A nanobody against an Arenimonas nitrile hydratase alpha / thiocyanate hydrolase gamma domain-containing protein

Target sequence, possibly a single domain of the protein: MANNLSEKTVDALLDKLSSDDDFRARFQQNPREATRSLGTGDPAVDSLPETPMPALADKKALAGSRAKVKDALVTSAYPFQPIHLDMPER

Starting nanobody (VHH, 125 residues): QVQLVESGGGLVQAGGSLRLSCAASGSIDFILAMGWYRQAPGKQRELVAAINLLLMTYYADSVKGRFTISRGNAKNTVYLQMNSLSVEDTAVYYCAAYIITLRPGPGERDSNDYWGQGTQVTVSS

Modelled complex:
């Protein structure tokens, strides 16, 4: 099954990650528990790791790219499209 | 300018393992996602595995349980560990990255897909 975060969860997560230093620190140490603390009730939160992340994107970077990040996190496919070429049959 | 450099391909017997590496270098503000595609002769390129900035992963059904994508400690590096390989895994494997540019120059897009040149994986029976 696809483990996409809901729009409600992604919006709440991006709000905190782009502005709240205490939340960012908690997220970096345990992304699953920090995201669960947002209280959105999203079962896809279980697909997040419980272990520390080596790095977290800058607050300004996340704010400036919010729409693209949200789109990537709510879809079942990652943001780059499969290359679908018109290949001749062999 | 962004370059993706793949390594780790080669010839392996069926049942064997390989580990592919991909390092992204150049002017990178941040990577939203990285992944691996593959293309066998006469087939369409398919997404094999991907990992995003939150370390959430995707796998094609054909590789689940056998392949593992991970981020490396080295900056902007991903690995694809391929176990229990079969002849059907034979393909050129391409690293891809979706990269965000926060302050694009004139005529430059604020995001792009970048692709490596590919590395051949050949599984013999």
């Amino acid at each position: 099954m696809a483990n996409n975060l809901s729009e409600k969860t992604v919006d709440a997560l991006l709000d905190k990650l782009s502005s709240d230093d205490d939340f960012r620190a908690r997220f970096q140490q345990n992304p699953r528990e920090a995201t669960r603390s947002l209280g959105t009730g999203d079962p896809a939160v279980d697909s997040l790791p419980e272990t520390p992340m080596p790095a977290l994107a800058d607050k300004k970077a996340l704010a400036g790219s919010r729409a693209k990040v949200k789109d990537a996190l709510v879809t079942s496919a990652y943001p780059f499209q499969p290359i679908h070429l018109d290949m001749p049959e062999r | 300018q962004v370059q993706l450099v793949e390594s780790g391909g080669g010839l392996v017997q069926a049942g064997g393992s390989l580990r592919l590496s991909c390092a992204a270098s150049g002017s990178i503000d941040f990577i939203l996602a990285m992944g691996w595609y593959r293309q066998a002769p006469g087939k369409q390129r398919e997404l094999v595995a991907a990992i995003n900035l939150l370390l959430m992963t995707y796998y094609a059904d054909s590789v689940k349980g056998r392949f593992t994508i991970s981020r490396g400690n080295a900056k902007n590096t991903v690995y694809l560990q391929m176990n229990s390989l079969s002849v059907e895994d034979t393909a050129v494997y391409y690293c891809a990255a979706y990269i965000i540019t926060l302050r694009p120059g004139p005529g430059e897009r604020d995001s792009n897909d970048y692709w490596g040149q590919g590395t051949q994986v050949t599984v013999s029976s």

Numbering runs sequentially along each chain and follows no antibody scheme. The target site includes a helical stretch bearing Ala61, Ser65, Lys68, Val69 and Ala72, a hydrophobic patch around Phe27, Leu48 and Leu73, and a mostly loop segment from Pro79 to Pro88. The nanobody's CDR1 and CDR3 loops lie against the helical stretch, CDR2 meets the hydrophobic patch, and framework residues touch target Phe80 and Pro82. All structures and effects on binding described here are computed, not measured. Each mutant is compared with the parent sequence, meaning the best design so far.

Arg109→Tyr ranks higher than the start and becomes the parent sequence. The CDR3 arginine has no steady partner, whereas tyrosine lies against target Ser65 and Lys68. Added packing and the removal of a positive charge near a lysine are both plausible reasons, and the gain comes despite the loss of binder Asp110's salt bridge to Lys68.

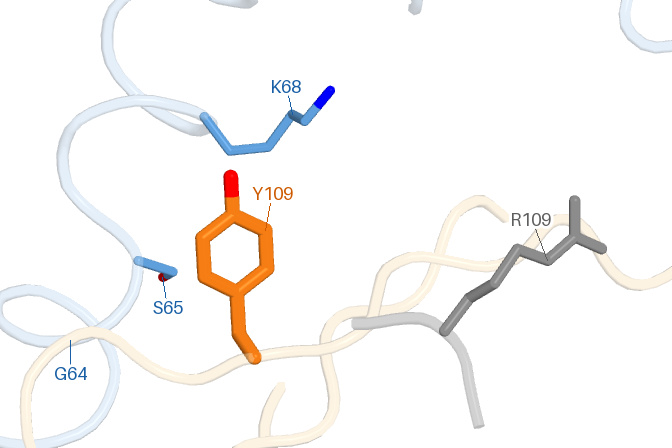
Arg109→Tyr, with the old binder laid onto the new pose, shows the old side chain in gray, the new in orange, and target Gly64, Ser65 and Lys68 in blue. Only one of the repeated predictions is pictured each time, with dashes for its possible hydrogen bonds; the text counts only contacts that most of the models share.

With Phe30→Tyr, the modelled interaction gets far weaker. Either CDR1 ring touches target Ala57, Ala61 and Val69, and tyrosine even adds a hydrogen bond to Ser65. The contacts do not explain so large a drop, though burying a hydroxyl in nonpolar surroundings may cost more than that bond repays.

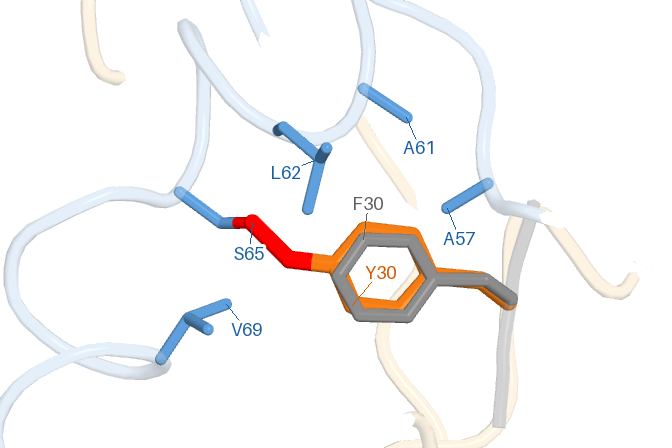
Phe30→Tyr is shown with target Ala57, Ala61, Ser65 and Val69.

Tyr59→Phe leaves the ranking about the same and is not kept. Neither ring at this CDR2 position holds a contact with the target, so the hydroxyl probably matters little to the interface.

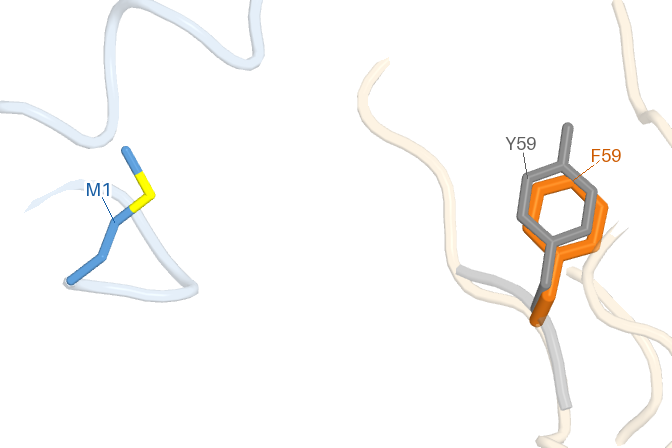
Tyr59→Phe is shown with target Met1.

The mutant Leu32→Gly + Thr57→Ala + Leu102→Phe ranks lower. In CDR1, glycine gives up leucine's contacts with target Lys68, Val69 and Ala72. In CDR3, phenylalanine fails to keep leucine's hold on target Ala61 and Gly64, while binder position 57, previously free, just grazes target Asn3. Lost packing along the helix is the likely cause, but the changes cannot be separated.

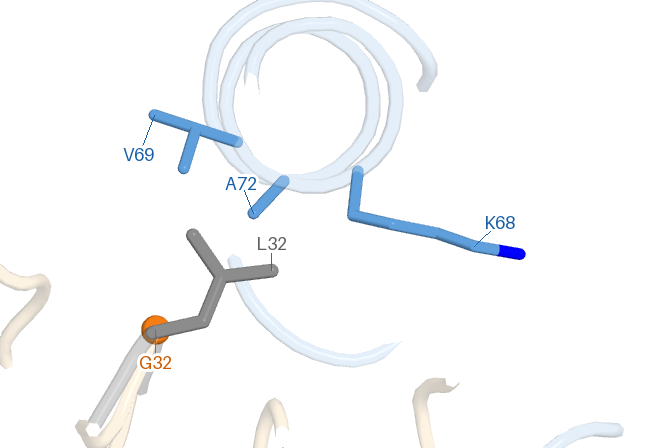
Leu32→Gly appears beside target Lys68, Val69 and Ala72.

Leu32→Met ranks about level with the parent sequence, so leucine stays. Methionine retains target Val69 but lets go of Lys68 and Ala72, while other contacts shift across the interface. A different hydrophobic side chain of similar size seems to be enough here.

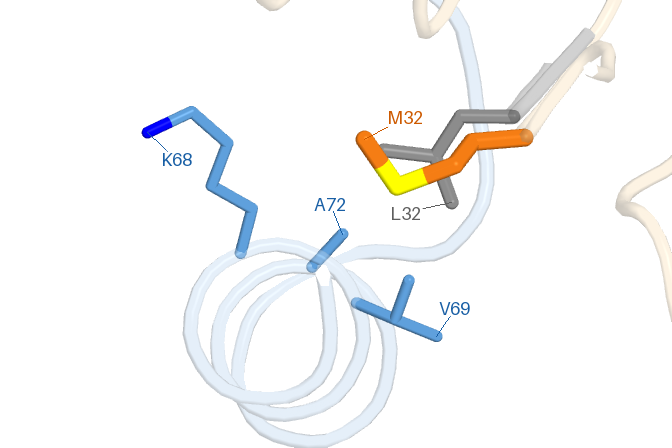
Leu32→Met appears beside target Lys68, Val69 and Ala72.

Leu32→Asn weakens the modelled interaction. Asparagine only brushes target Lys68, Val69 and Ala72, against which leucine sits closely. Since the side chains have similar shapes, the polar amide is probably a poor match for this largely nonpolar surface.

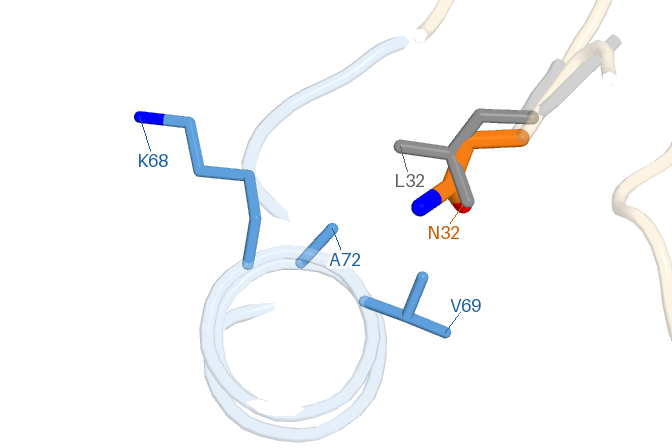
Leu32→Asn appears beside target Lys68, Val69 and Ala72.

Leu55→Gly ranks higher and is carried forward. This CDR2 leucine rests on target Pro49 and Met53, which glycine hardly reaches, but binder framework residue Arg71 now meets target Pro54. Removing the side chain may let the loop settle more comfortably, or glycine may allow a backbone shape that is strained for other residues.

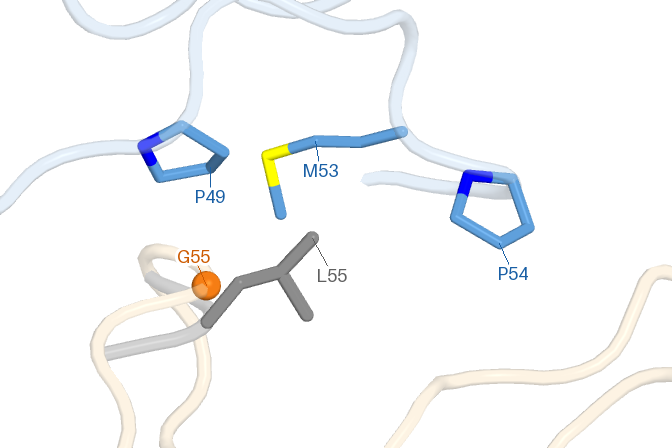
Leu55→Gly is drawn with target Pro49, Met53 and Pro54.

Ile100→Tyr ranks below the new parent sequence. Both side chains at this CDR3 position contact target Ser65 and Lys68, although binder Leu32 loses target Ala72. The larger ring may disturb neighbouring packing, but the contacts offer little further explanation.

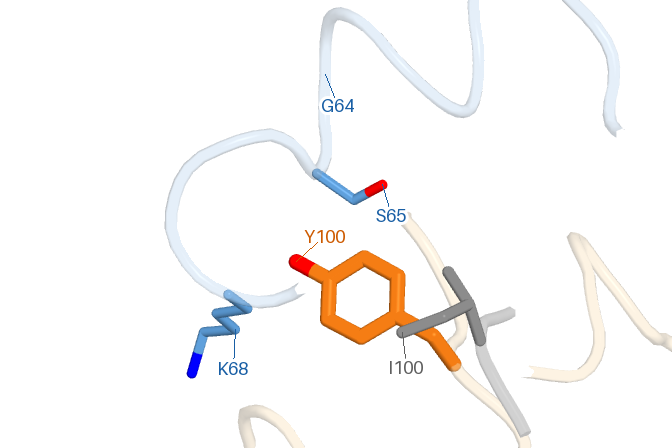
Ile100→Tyr is drawn with target Gly64, Ser65 and Lys68.

For Leu54→Asp + Ala97→Val + Tyr109→Ser, the modelled interaction is far weaker. The mutant cannot be placed reliably on the target, so only the old contacts are informative. Binder Leu54 sits against target Phe27 and Leu73, binder Tyr109 covers target Ala61, Gly64 and Ser65, and binder Ala97 has no lasting contact. A charge in the hydrophobic patch and the loss of the tyrosine ring are both reasonable suspects.

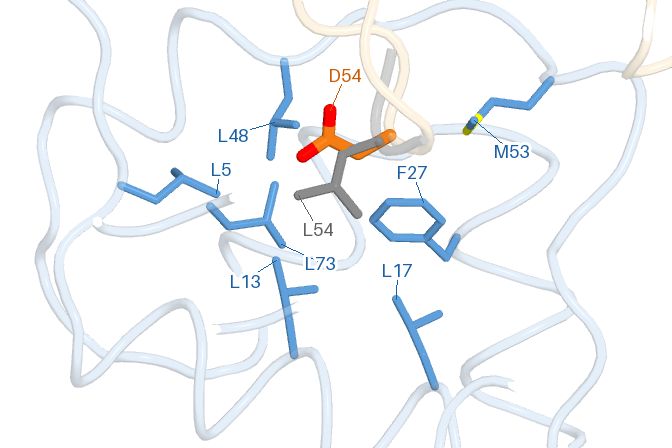
Leu54→Asp, with the mutant laid onto the earlier design's pose, is shown among target Leu13, Phe27, Leu48 and Leu73.

Tyr58→Lys makes little difference to the ranking, and the parent sequence stands. The CDR2 tyrosine touches target Phe80, whereas lysine lies against target Tyr78. Binder Leu47 also loses Phe80, but binder Ala96 and Tyr98 pick it up, which may even out the exchange.

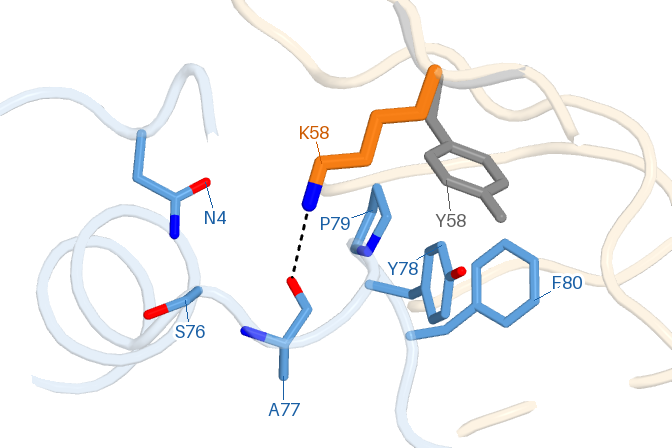
Tyr58→Lys is shown with target Tyr78, Pro79 and Phe80.

Asp113→Asn ranks about the same and is set aside. The CDR3 aspartate leans on target Leu85 and hydrogen-bonds to its backbone, but sits near the like charge of target Asp86. Asparagine contacts target Ile83 instead. Relief from repulsion may offset the lost bond.

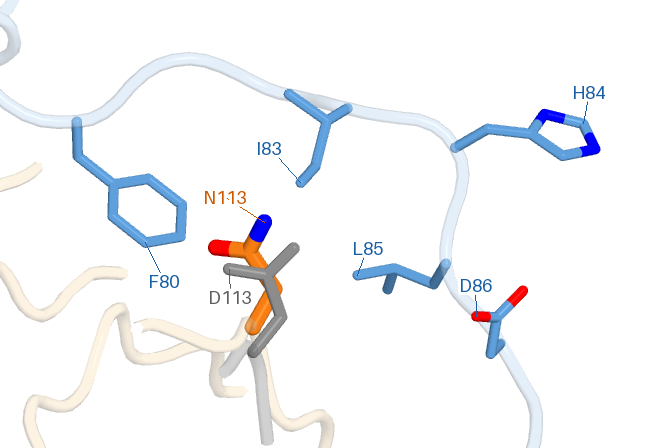
Asp113→Asn is shown with target Ile83, Leu85 and Asp86.

With Ile100→Pro, the modelled interaction gets weaker. Proline loses isoleucine's contacts with target Ser65 and Lys68, and its ring also restricts the backbone. Taken with the tyrosine result, this suggests that isoleucine's size and shape suit the position.

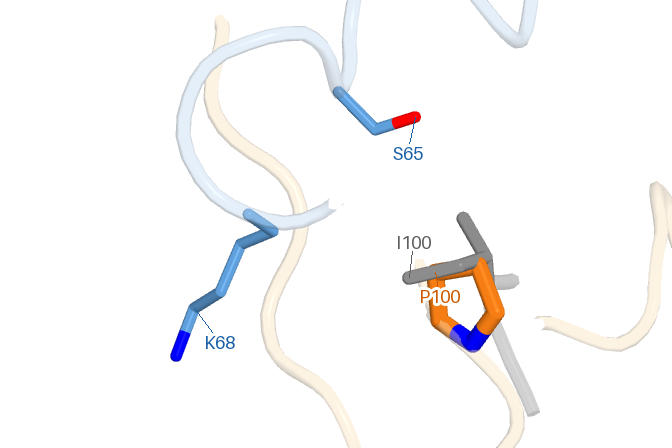
Ile100→Pro appears beside target Ser65 and Lys68.

Ala50→Ile + Tyr98→Trp + Asp113→Tyr ranks roughly level and is not adopted. Isoleucine presses against target Pro79 and Phe80, which alanine only skims, and tryptophan trades target Tyr78 for Ala72 and Pro79. Tyrosine at 113 gives up the bond to target Leu85 and scarcely reaches Glu89. Gains and losses may cancel, or each may simply be small.

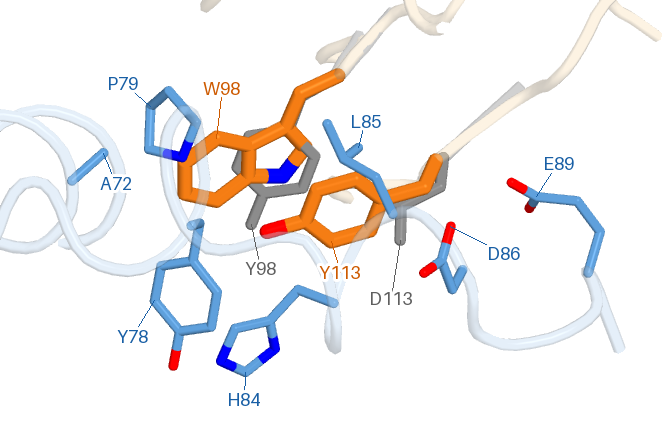
Asp113→Tyr and Tyr98→Trp are drawn with target Ala72, Tyr78, Pro79, Leu85 and Glu89.

Phe30→Ile + Tyr58→Lys + Ser111→Asp strengthens the modelled interaction, and all three changes enter the parent sequence. Isoleucine keeps target Ala61 and Leu62 while releasing Ala57 and Val69. Lysine loses tyrosine's contact with target Phe80 and finds no steady replacement. In CDR3, aspartate forms a salt bridge with target Lys68, which serine only grazes. That charge pair is an appealing explanation, and Tyr58→Lys alone is neutral, but no mutant separates the contributions of positions 30 and 111.

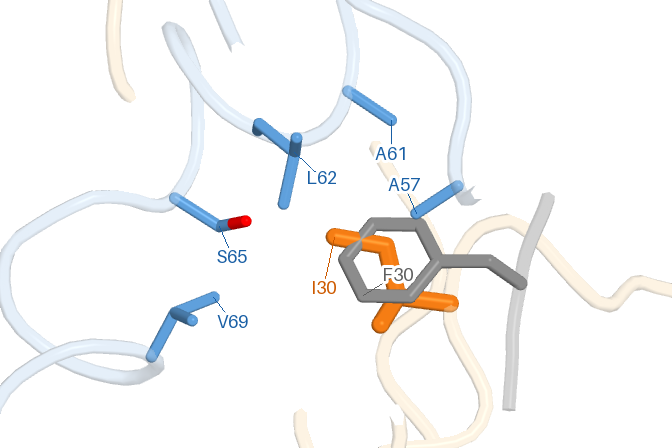
Phe30→Ile is drawn with target Ala57, Ala61, Leu62 and Val69.

Leu54→Phe + Gly55→Glu + Glu108→Pro ranks lower than this parent sequence. Phenylalanine keeps target Phe27 and Leu73 and exchanges Leu48 for Leu13 and Leu17. Glutamate at 55 rests on target Pro49, and proline at 108 loses a faint contact with target Gly64. Crowding in CDR2 or a stiffer CDR3 could be responsible.

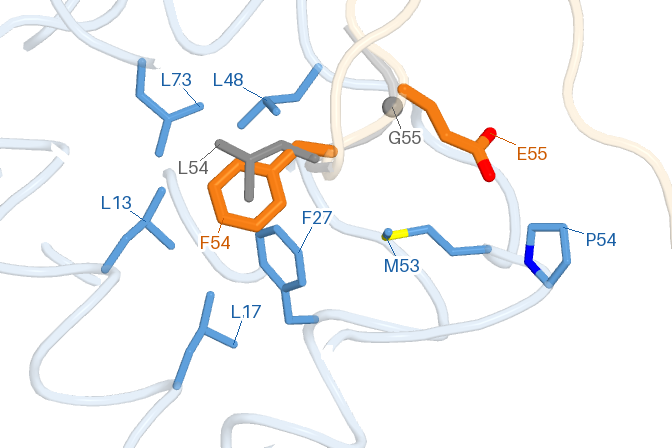
Leu54→Phe and Gly55→Glu are shown among target Leu13, Leu17, Phe27, Leu48, Met53 and Leu73.

Leu32→Asp gives a weaker modelled interaction. Leucine's packing against target Val69 and Ala72 dwindles to glancing contacts with these residues and Tyr78. As with asparagine, a polar group seems unable to replace the hydrophobic one, and a charge is especially costly to shield from water.

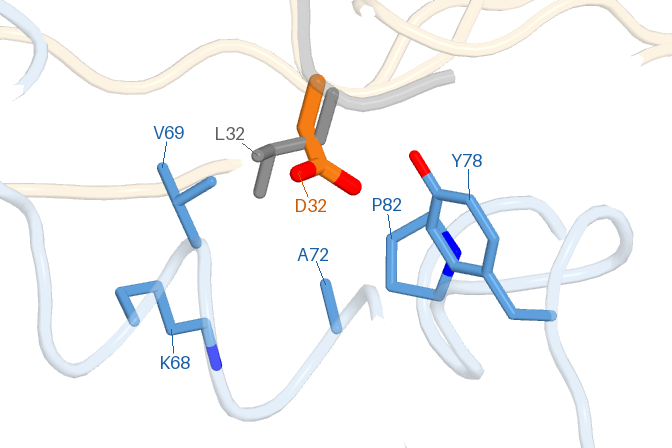
Leu32→Asp appears beside target Val69, Ala72 and Tyr78.

Gly55→Val ranks lower. Valine makes fuller contact with target Pro49 and Met53 than glycine does, but the adjacent binder Leu54 loses target Leu48. Both leucine and valine thus trail glycine here, suggesting that room or backbone freedom is worth more than added local contact.

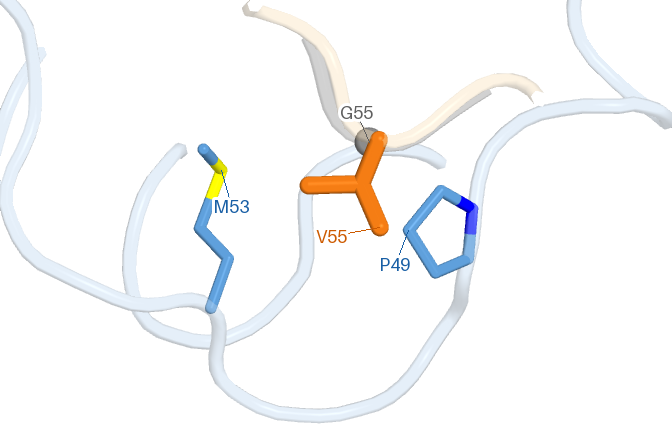
Gly55→Val appears beside target Pro49 and Met53.

With Ile30→Leu + Gly55→Glu + Leu102→Tyr, the modelled interaction gets weaker. Leucine at 30 adds target Ala57 to Ala61 and Leu62, while tyrosine at 102 loses target Ala61. Glutamate lies against target Pro49 and Met53, and binder Arg71 parts from target Pro54. The result fits a preference for glycine at 55, though the other changes may share the cost.

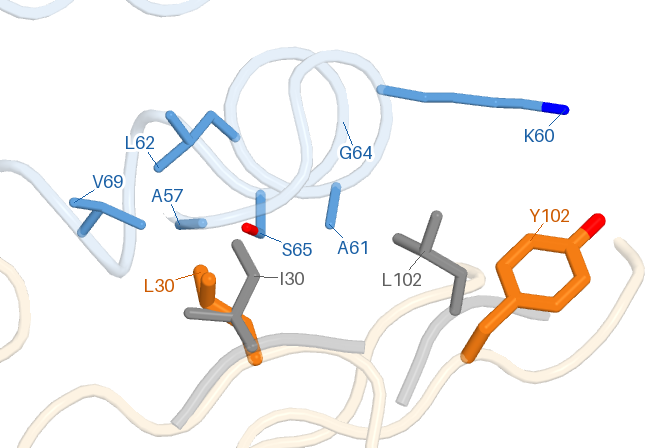
Ile30→Leu and Leu102→Tyr are drawn with target Ala57, Ala61, Leu62 and Gly64.

The best design carries Phe30→Ile + Leu55→Gly + Tyr58→Lys + Arg109→Tyr + Ser111→Asp. It ranks far higher than the start, and its interface is predicted with confidence.

Its sequence is: QVQLVESGGGLVQAGGSLRLSCAASGSIDIILAMGWYRQAPGKQRELVAAINLLGMTKYADSVKGRFTISRGNAKNTVYLQMNSLSVEDTAVYYCAAYIITLRPGPGEYDDNDYWGQGTQVTVSS

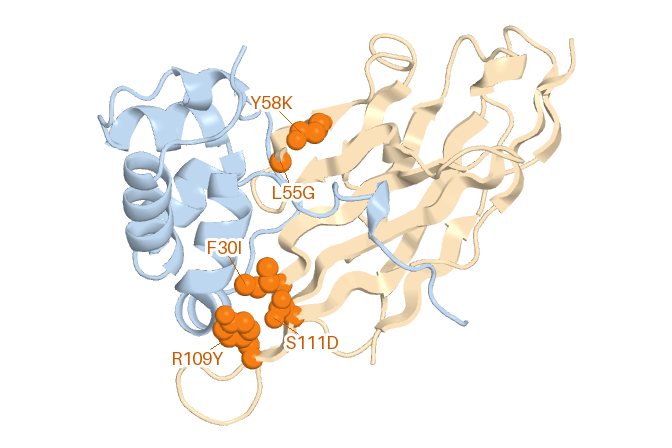
The whole final complex is shown with the target in pale blue, the binder in pale orange, and side chains that differ from the start as orange spheres.

The predictions favor a binder that covers the target's helical stretch with well-fitted, mostly hydrophobic side chains. That means leucine or methionine at binder position 32 against target Val69, and isoleucine at 100 and tyrosine at 109 against target Ser65 and Lys68. Isoleucine at 30 and an aspartate at 111 paired with target Lys68 are supported as part of a combination. In CDR2, the favored design puts Leu53, Leu54 and Met56 on the hydrophobic patch, with glycine at 55. Its framework residues, including Tyr37, Leu47 and Trp115, cover the target from Phe80 to Pro88, although they are not varied here. Binder positions 58, 59 and 113 tolerate the changes tried.

The predictions disfavor polar or charged residues at 32, tyrosine at 30, tyrosine or proline at 100, and bulk at 55. Replacing Leu54 or Leu102 also looks risky, though that evidence comes only from mutants with several changes.